# Designing a minibinder for an Actinobaculum suis excisionase-family protein

The target is a DNA binding domain-containing protein of the excisionase family from Actinobaculum suis.

Target sequence: MTDFTITATLDTDDPSDELIDTVLDGLAEYDPIFIGAPGGATVQIWLPAKNLTQALTTAIALLGPRVPMVGLSALPRTIADARAADTYIPPLLSTTEVARRLGISRQAVTQRLAAGTLPGRRAGNTWVVAEADIPAGRAGDDTGRRTQQGI

Starting sequence of the 90-residue minibinder: MSRREKITLYVTRELLRRAGIDPEDFRHEPPDENTRLRMRPEGDRAVIEIEGEAELADHILAALILFIRSGRPRYLVRSFRGRPFAFRVR

Here is the predicted structure of the unmutated complex.
């Protein structure tokens, strides 16, 4: 059994409330997402199946009676997630959370980020730091850089 | 080339609950002042609206679906043409 991400393209770009309710109530056990957009509505569900043929057959049986479907795709969930996440950033911490973990002030964290001695990136008016980049307490670097080095 | 677009998502509240998302306290950083993202509860479901430049709204949509379905990231940060946006779980 593999989880599949099913995406159905609907023959409408102005779906009624009744259509939306049909999907959300009727397909509730498949974690539906109903998307209304100017290019046409779509429905996404998760569906366990043995293989692609079973996934498509089951999806047609579930969706065909419920929605005006004009297109259908199925991908193993891992492939669908990988395609959606090709710029996905791993778990990130705020400067407040970094400060707490390092035992220093938030201002000191911001100073290290601006100076480049702590890896991070700007997101609007704030800094974010990957959890994996928080120093693990390693010492002895000849460059003179350490996790507890001030300014 | 900047058509504006409004995208509306309808999801169950159960899906958001399993993702750790409270629709009444959803926090995000929009990419610019012309982009709006709103989330509200509506009975047993939640409604999420993305409004902005069409290509940017499409990218926000893809990132939001990943955020909801990827199993409780604390932050998700993405960028589109040098304009960062972010979602966070409280």
């Amino acid at each position: 059994m593999t989880d599949f991400t099913i995406t159905a393209t609907l023959d409408t770009d102005d779906p009624s409330d009744e259509l939306i309710d049909t999907v959300l109530d009727g397909l509730a056990e498949y974690d539906p997402i109903f998307i209304g957009a100017p290019g046409g509505a779509t429905v996404q569900i998760w569906l366990p199946a043995k293989n692609l043929t079973q996934a498509l057959t089951t999806a047609i049986a579930l969706l065909g009676p419920r929605v005006p479907m004009v297109g259908l795709s199925a991908l193993p969930r891992t492939i669908a997630d990988a395609r959606a996440a090709d710029t996905y950033i791993p778990p990130l911490l705020s400067t407040t959370e970094v400060a707490r973990r390092l035992g220093i002030s938030r201002q000191a964290v911001t100073q290290r980020l601006a100076a480049g001695t702590l890896p991070g990136r700007r997101a609007g008016n704030t800094w974010v730091v990957a959890e994996a980049d928080i120093p693990a307490g390693r010492a002895g670097d000849d460059t003179g850089r350490r996790t507890q080095q001030g300014i | 080339m900047s058509r504006r677009e409004k995208i509306t998502l309808y999801v169950t509240r159960e899906l958001l609950r399993r993702a750790g998302i409270d629709p009444e306290d959803f926090r995000h950083e929009p990419p610019d002042e012309n982009t709006r993202l709103r989330m509200r509860p509506e009975g047993d479901r939640a409604v999420i609206e993305i409004e902005g430049e069409a290509e940017l709204a499409d990218h926000i949509l893809a990132a939001l679906i990943l955020f909801i379905r990827s199993g409780r990231p604390r932050y998700l940060v993405r960028s589109f043409r040098g304009r960062p946006f972010a979602f966070r779980v409280r």

The site centers on a target strand running from Ile33 to Gly36, flanked by loops carrying Asp31, Ala37 and Pro38. Gln44 and Trp46 lie on another strand, while helices contribute Ile20, Asp21 and Leu24, and Arg77, Asp81, Ala84 and Ala85. The starting binder pairs its first strand with the target's backbone and rests two helices against the surrounding surface.

All structures and binding effects described here are computed estimates, untested by experiment. Each mutant is made from the running best and compared with it.

## 1. Thr8Leu/Tyr10Met

Thr8Leu/Tyr10Met is predicted to be very harmful. In the binder's first strand, Thr8 and Tyr10 originally form backbone hydrogen bonds with target Gly36 and Phe34, and the tyrosine lies against target Ile20 and Phe34. Neither replacement keeps a lasting contact, and the binder docks differently. Side chains can evidently affect backbone pairing, perhaps by holding the strand in place. The starting design remains the running best.

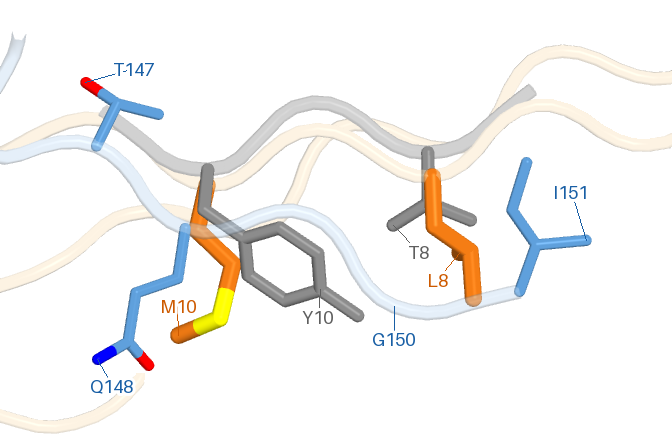
Thr8Leu/Tyr10Met near target Thr147, Gln148 and Ile151, with the old binder superimposed on the new pose, old side chains gray, new ones orange and target residues blue. Only one of the repeated predictions is pictured each time, with dashes for its possible hydrogen bonds; only those that persist from model to model count as bonds in the text.

## 2. Leu66Ile/Arg69Ala/Ser70Tyr/Arg78Glu

With Leu66Ile/Arg69Ala/Ser70Tyr/Arg78Glu, predicted affinity is lower. In the binder's second helix, Ile66 retains target Ala84 but loses Ala85 and Tyr88. Ala69 still meets target Trp46 and gains a backbone hydrogen bond to Arg77, but cannot reproduce the arginine's bonds to Asp31 and Gln44. Tyr70 adds a hydrogen bond to target Asp81, and Glu78 trades target Thr87 for Tyr88. The helix losses may outweigh these gains, and the mutant is dropped.

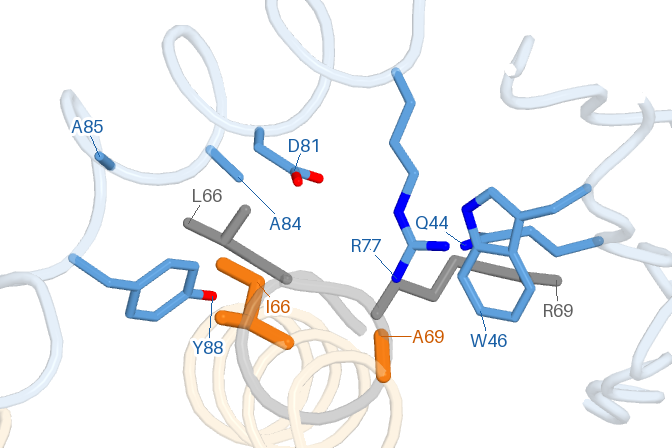
Arg69Ala and Leu66Ile with target Gln44, Trp46, Arg77, Ala84 and Ala85.

## 3. Ser70Asn

Ser70Asn is expected to help. The serine, in a loop after the binder's second helix, has no persistent partner, whereas asparagine just reaches target Arg77 and Asp81. An amide suits such charged surroundings, but the contact is faint, and the benefit may instead come from the accompanying adjustment in the binder's position. This mutant becomes the running best.

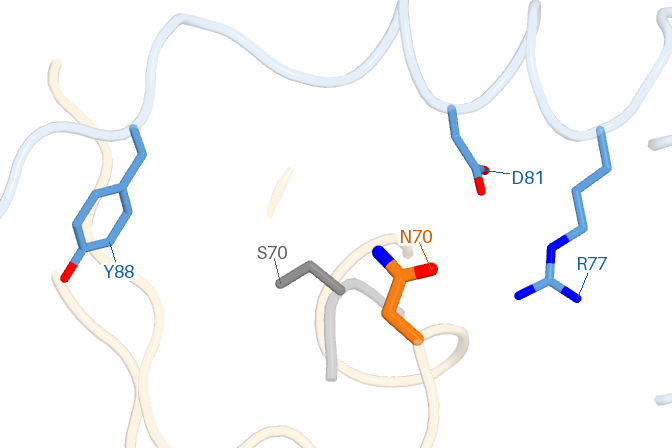
Ser70Asn near target Arg77, Asp81 and Tyr88.

## 4. Tyr10Met/Leu15Tyr/Arg45Lys/Val77Leu

Tyr10Met/Leu15Tyr/Arg45Lys/Val77Leu is a far poorer predicted binder. The binding mode changes: Leu77, on the binder's fifth strand, takes over Tyr10's contacts with target Ile20 and Phe34. Tyr15 leaves target Asp31 and Ile33 for Tyr88 and Ile89, and Lys45 loses the arginine's salt bridges to target Asp21 and Asp25. Both rearranged mutants so far share Tyr10Met, which makes it a suspect without proving it responsible. The running best stands.

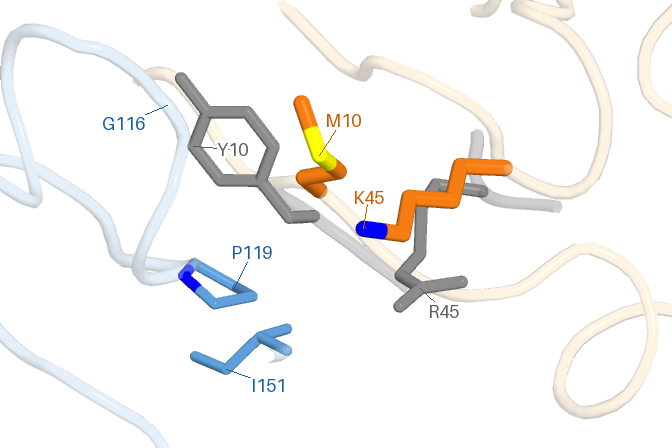
Tyr10Met and Arg45Lys with target Gly116, Pro119 and Ile151, the old binder overlaid on the new pose.

## 5. Glu5Ala/Leu15Phe/Leu61Arg/Tyr75Glu

The modelled interface improves with Glu5Ala/Leu15Phe/Leu61Arg/Tyr75Glu. Ala5, Phe15 and Arg61 keep their predecessors' target partners: Pro38, Asp31 with Ile33, and Ile35, respectively. Position 75 remains uninvolved. Phenylalanine offers a broader nonpolar face from the first helix, and arginine's long aliphatic stem can stand in for leucine.

As the binder resettles, its Thr12 meets target Leu24 and its Ile65 meets target Trp46. Binder Arg69 gains a salt bridge to target Asp31 while giving up contact with Ile33 and hydrogen bonds to the target backbone. No substitution can be credited alone, and all four are carried forward.

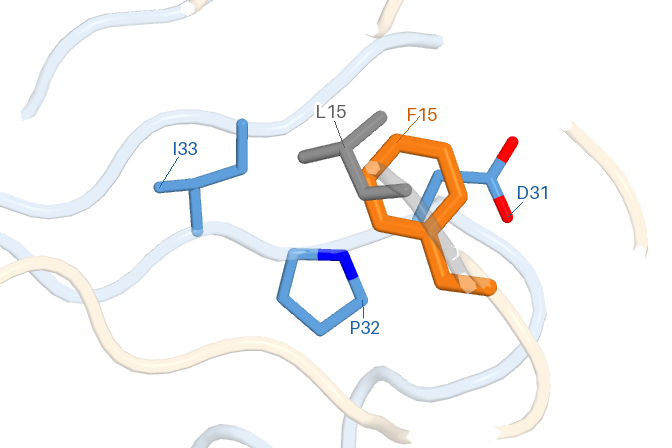
Leu15Phe beside target Asp31, Pro32 and Ile33.

## 6. Leu66Phe

Leu66Phe is predicted to be harmless, though it brings no gain. The ring rests against target Asp81 and Ala85 as leucine does, suggesting room for a larger hydrophobic group. A small movement separates binder Thr12 from target Leu24 and loosens binder Arg69 from target Arg77. Leucine is kept.

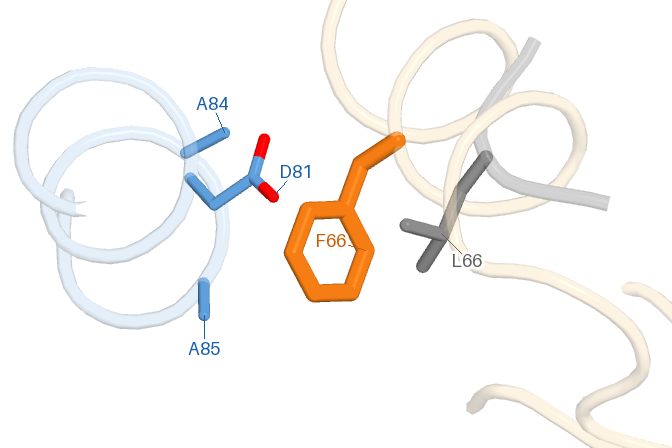
Leu66Phe against target Asp81, Ala84 and Ala85.

## 7. Ile7Asn/Leu9Phe

Ile7Asn/Leu9Phe is expected to hurt. Both positions lie on the binder's pairing strand. Phe9 reaches target Ile35 as well as Ile33, but Asn7 loses the isoleucine's contact with target Ala37, and binder Ala5 leaves target Pro38. A polar amide is plausibly a poor match for this nonpolar loop, although the phenylalanine could also displace the strand. Neither is adopted.

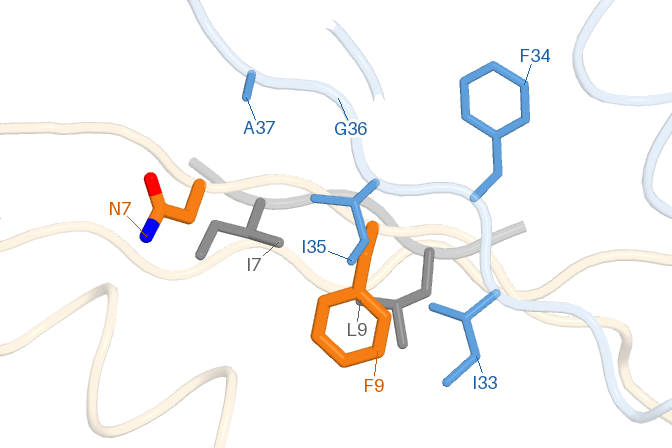
Ile7Asn/Leu9Phe along the target segment from Ile33 to Ala37.

## 8. Arg78Ser

Predicted affinity is essentially unchanged by Arg78Ser. The arginine, on the fifth strand, has no regular partner by this stage, while serine hydrogen-bonds to the backbone of target Tyr88. Binder His59 also bonds there, and binder Glu29 and Pro30 engage target Arg121, but binder Arg69 loses its packing against target Arg77. Extra peripheral bonds need not add up to an advantage, and Arg78 stays.

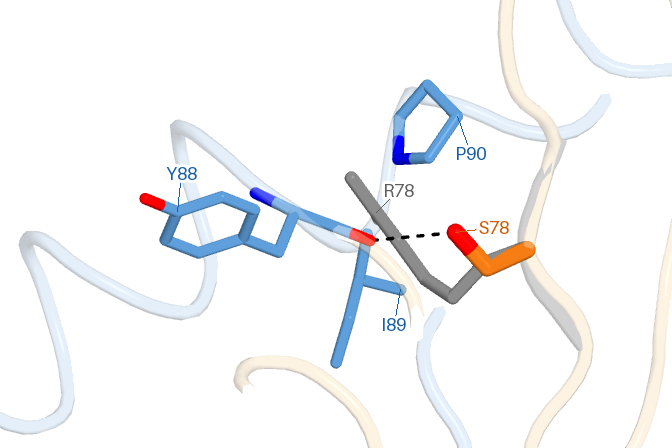
Arg78Ser near target Tyr88, Ile89 and Pro90, with the old binder superimposed on the new pose.

## 9. His28Phe/Ala63Ser

His28Phe/Ala63Ser is a better predicted binder. Neither position 28, on the second strand, nor position 63, in the second helix, holds a contact with the target before or after. The contacts therefore do not explain the gain, which might arise within the binder's own fold. Both substitutions enter the running best.

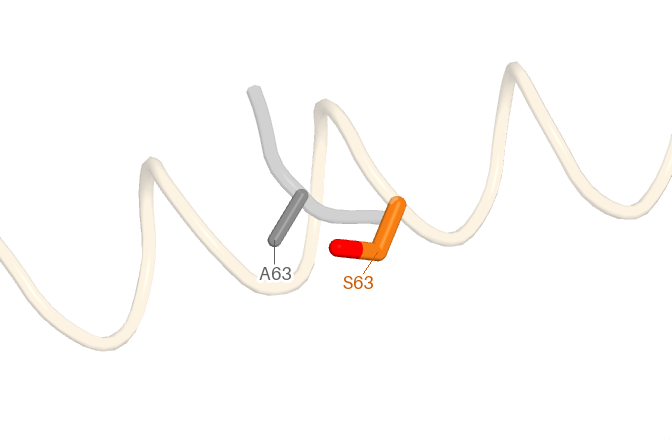
Ala63Ser, with no target residue near enough to be shown.

## 10. Phe15Tyr/Arg18Pro/Arg45Met/Arg81Lys

The modelled interface deteriorates sharply with Phe15Tyr/Arg18Pro/Arg45Met/Arg81Lys. Tyr15 keeps the ring's contacts, but Pro18 removes a salt bridge to target Asp31 and may distort the first helix. Met45 retains target Leu24 but cannot form a salt bridge with Asp21, and Lys81 loses a marginal contact with target Ala132. Binder Ile65 also parts from target Trp46, and binder Arg69 from target Asp3. Losing partners for several acidic groups is a likely cause, and the mutant is set aside.

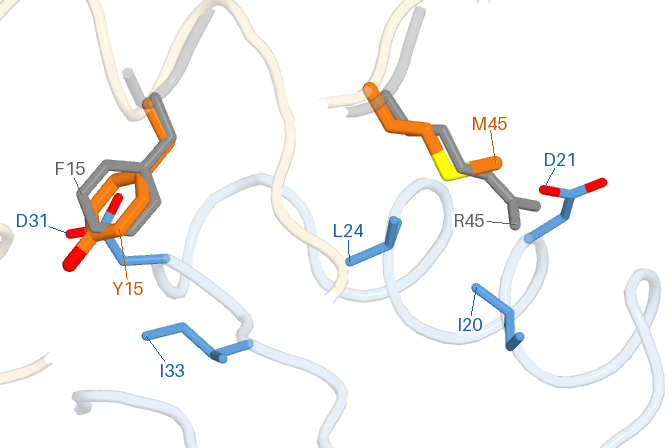
Phe15Tyr and Arg45Met with target Asp21, Leu24, Asp31 and Ile33.

## 11. Ile7Lys/Leu66Met

Ile7Lys/Leu66Met gives much lower predicted affinity. Lys7 loses target Ala37, and binder Ala5 again leaves target Pro38. Met66 only grazes target Asp81, Ala84 and Ala85, where leucine sits snugly. New hydrogen bonds from binder Arg18 and Arg61 to the target backbone do not compensate. The parallel with Ile7Asn suggests that position 7 needs a hydrophobic residue, though neither change is tested alone. The running best is retained.

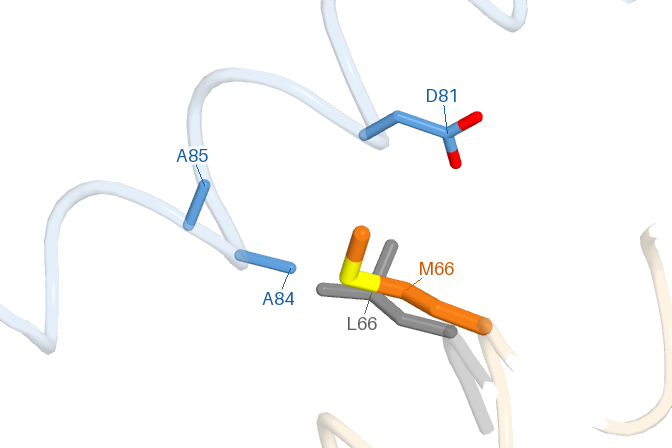
Leu66Met beside target Asp81, Ala84 and Ala85.

## 12. Ile65Val/Arg81Glu

Ile65Val/Arg81Glu is predicted to be neutral. Valine, a methylene shorter than isoleucine, still meets target Ile33 and Trp46 from the second helix. The charge reversal at binder loop position 81 costs only a glancing contact with target Ala132. Both changes appear tolerable, but neither is kept.

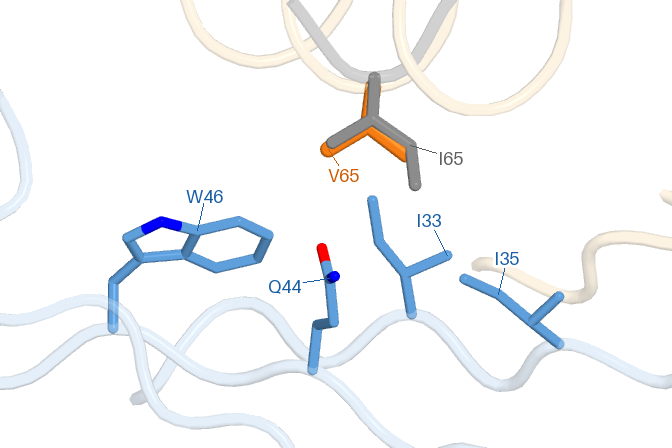
Ile65Val with target Ile33, Ile35, Gln44 and Trp46.

## 13. Phe80His

With Phe80His, the modelled interface is about as good as before. The phenylalanine, on the fifth strand, does not engage the target. Histidine brushes target Tyr88, which also gains a hydrogen bond from binder Asp58. As with Arg78Ser, additions at this edge bring no evident benefit, so Phe80 remains.

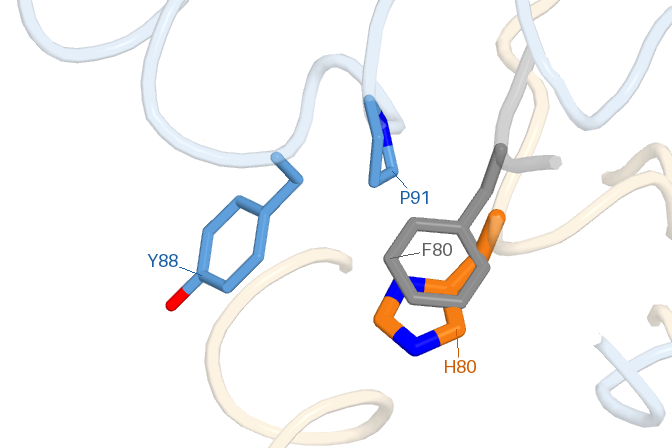
Phe80His near target Tyr88 and Pro91.

## 14. Arg45His

Arg45His is expected neither to help nor to hurt. On the binder's fourth strand, histidine replaces the salt bridge to target Asp21 with hydrogen bonds to Asp21 and Asp25, while preserving contact with Leu24. Hydrogen bonding to the acidic helix thus seems to serve as well as the ion pair. Arginine is retained.

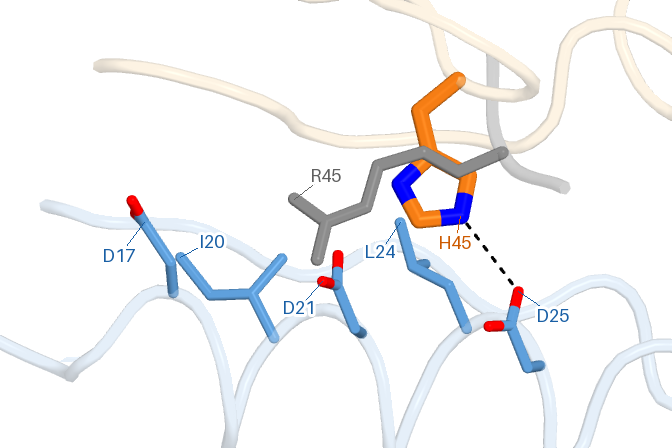
Arg45His facing target Asp21, Leu24 and Asp25.

## 15. Ala5Asp

Ala5Asp makes little difference to predicted affinity. Aspartate touches target Pro38 just as alanine and the original glutamate do. This end of the first strand probably leaves a charged group enough access to water. The running best keeps alanine.

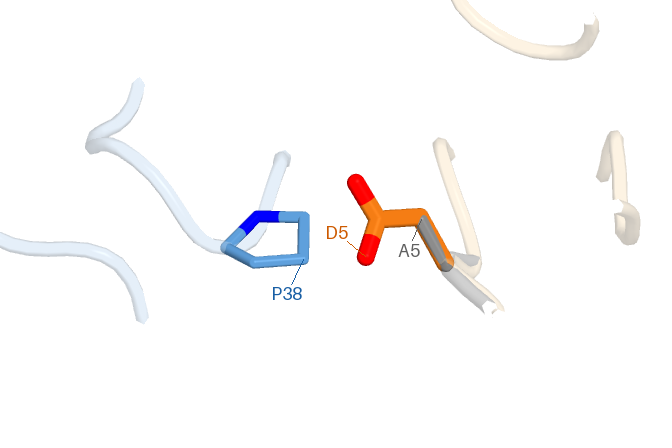
Ala5Asp beside target Pro38, with the old binder overlaid on the new pose.

## 16. Thr8Ala/Leu9Ile/Tyr10Ile/Val11Thr

Thr8Ala/Leu9Ile/Tyr10Ile/Val11Thr is predicted to be harmful. The backbone bonds to target Gly36 and Phe34 survive, and Thr11 adds a hydrogen bond to the backbone of target Pro32 while keeping Ile33. However, Ile9 only skims target Ile33 and Phe34, and Ile10 retains target Ile20 without the tyrosine's packing against Phe34. Binder Arg45 and Ile65 gain contacts, yet these apparently cannot offset the looser side-chain fit along the strand. The mutant is not carried forward.

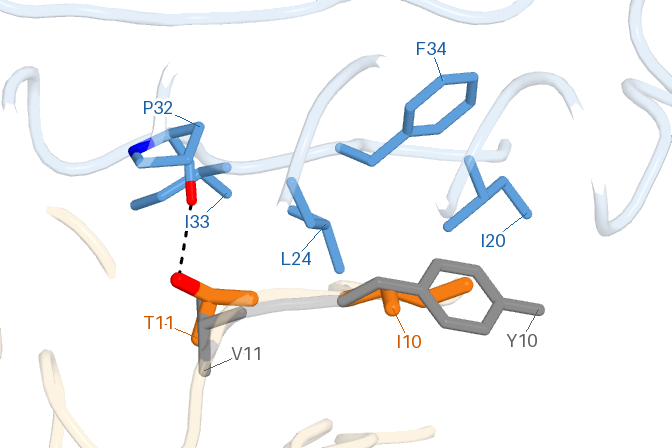
Tyr10Ile and Val11Thr with target Ile20, Pro32, Ile33 and Phe34.

## The final design

The overall best is mutant 9, which combines Glu5Ala/Leu15Phe/His28Phe/Leu61Arg/Ala63Ser/Ser70Asn/Tyr75Glu. It is a far better predicted binder than the starting design, and its interface is modelled with confidence.

Final sequence: MSRRAKITLYVTREFLRRAGIDPEDFRFEPPDENTRLRMRPEGDRAVIEIEGEAELADHIRASLILFIRNGRPRELVRSFRGRPFAFRVR

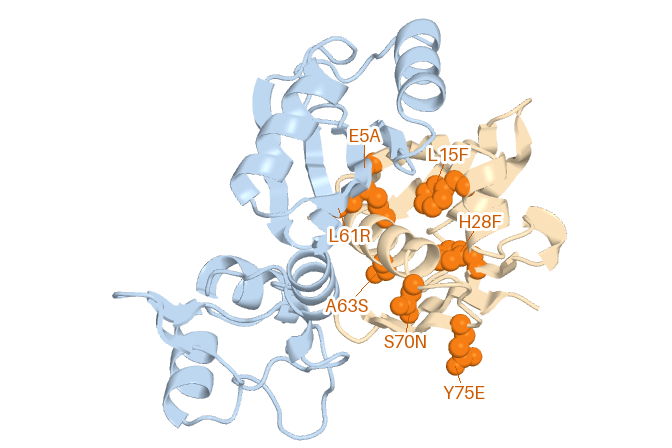
The final complex, with the target pale blue, the binder pale orange and side chains that differ from the start shown as orange spheres.

## What this target wants from a binder

The predictions favor a binder strand whose positions 8 and 10 pair with the backbone of target Gly36 and Phe34, supported by close side-chain packing. That means an aromatic residue such as Tyr10 against target Ile20 and Phe34, hydrophobic Ile7 against target Ala37, and Leu9 and Val11 against target Ile33. Binder Phe15 and Ile65 extend this nonpolar cover, the latter to target Trp46, while the stem of Arg61 meets target Ile35. Leucine or phenylalanine suits position 66, and a modest amide suits position 70.

Around this core, the models favor partners for the target's acidic residues: binder Arg18 for Asp31, Arg69 for Asp3 and Asp31, and arginine or histidine at position 45 for Asp21. Binder positions 5, 78, 80 and 81 tolerate the changes that preserve this core.

The changes to avoid are polar residues at position 7, loss of the ring at position 10, proline at position 18, and removal of the side chains that bond to the aspartates. Each appears only alongside other substitutions, so these cautions remain inferences. Extra hydrogen bonds at the rim bring no predicted gain on their own and do not make up for a loosened core.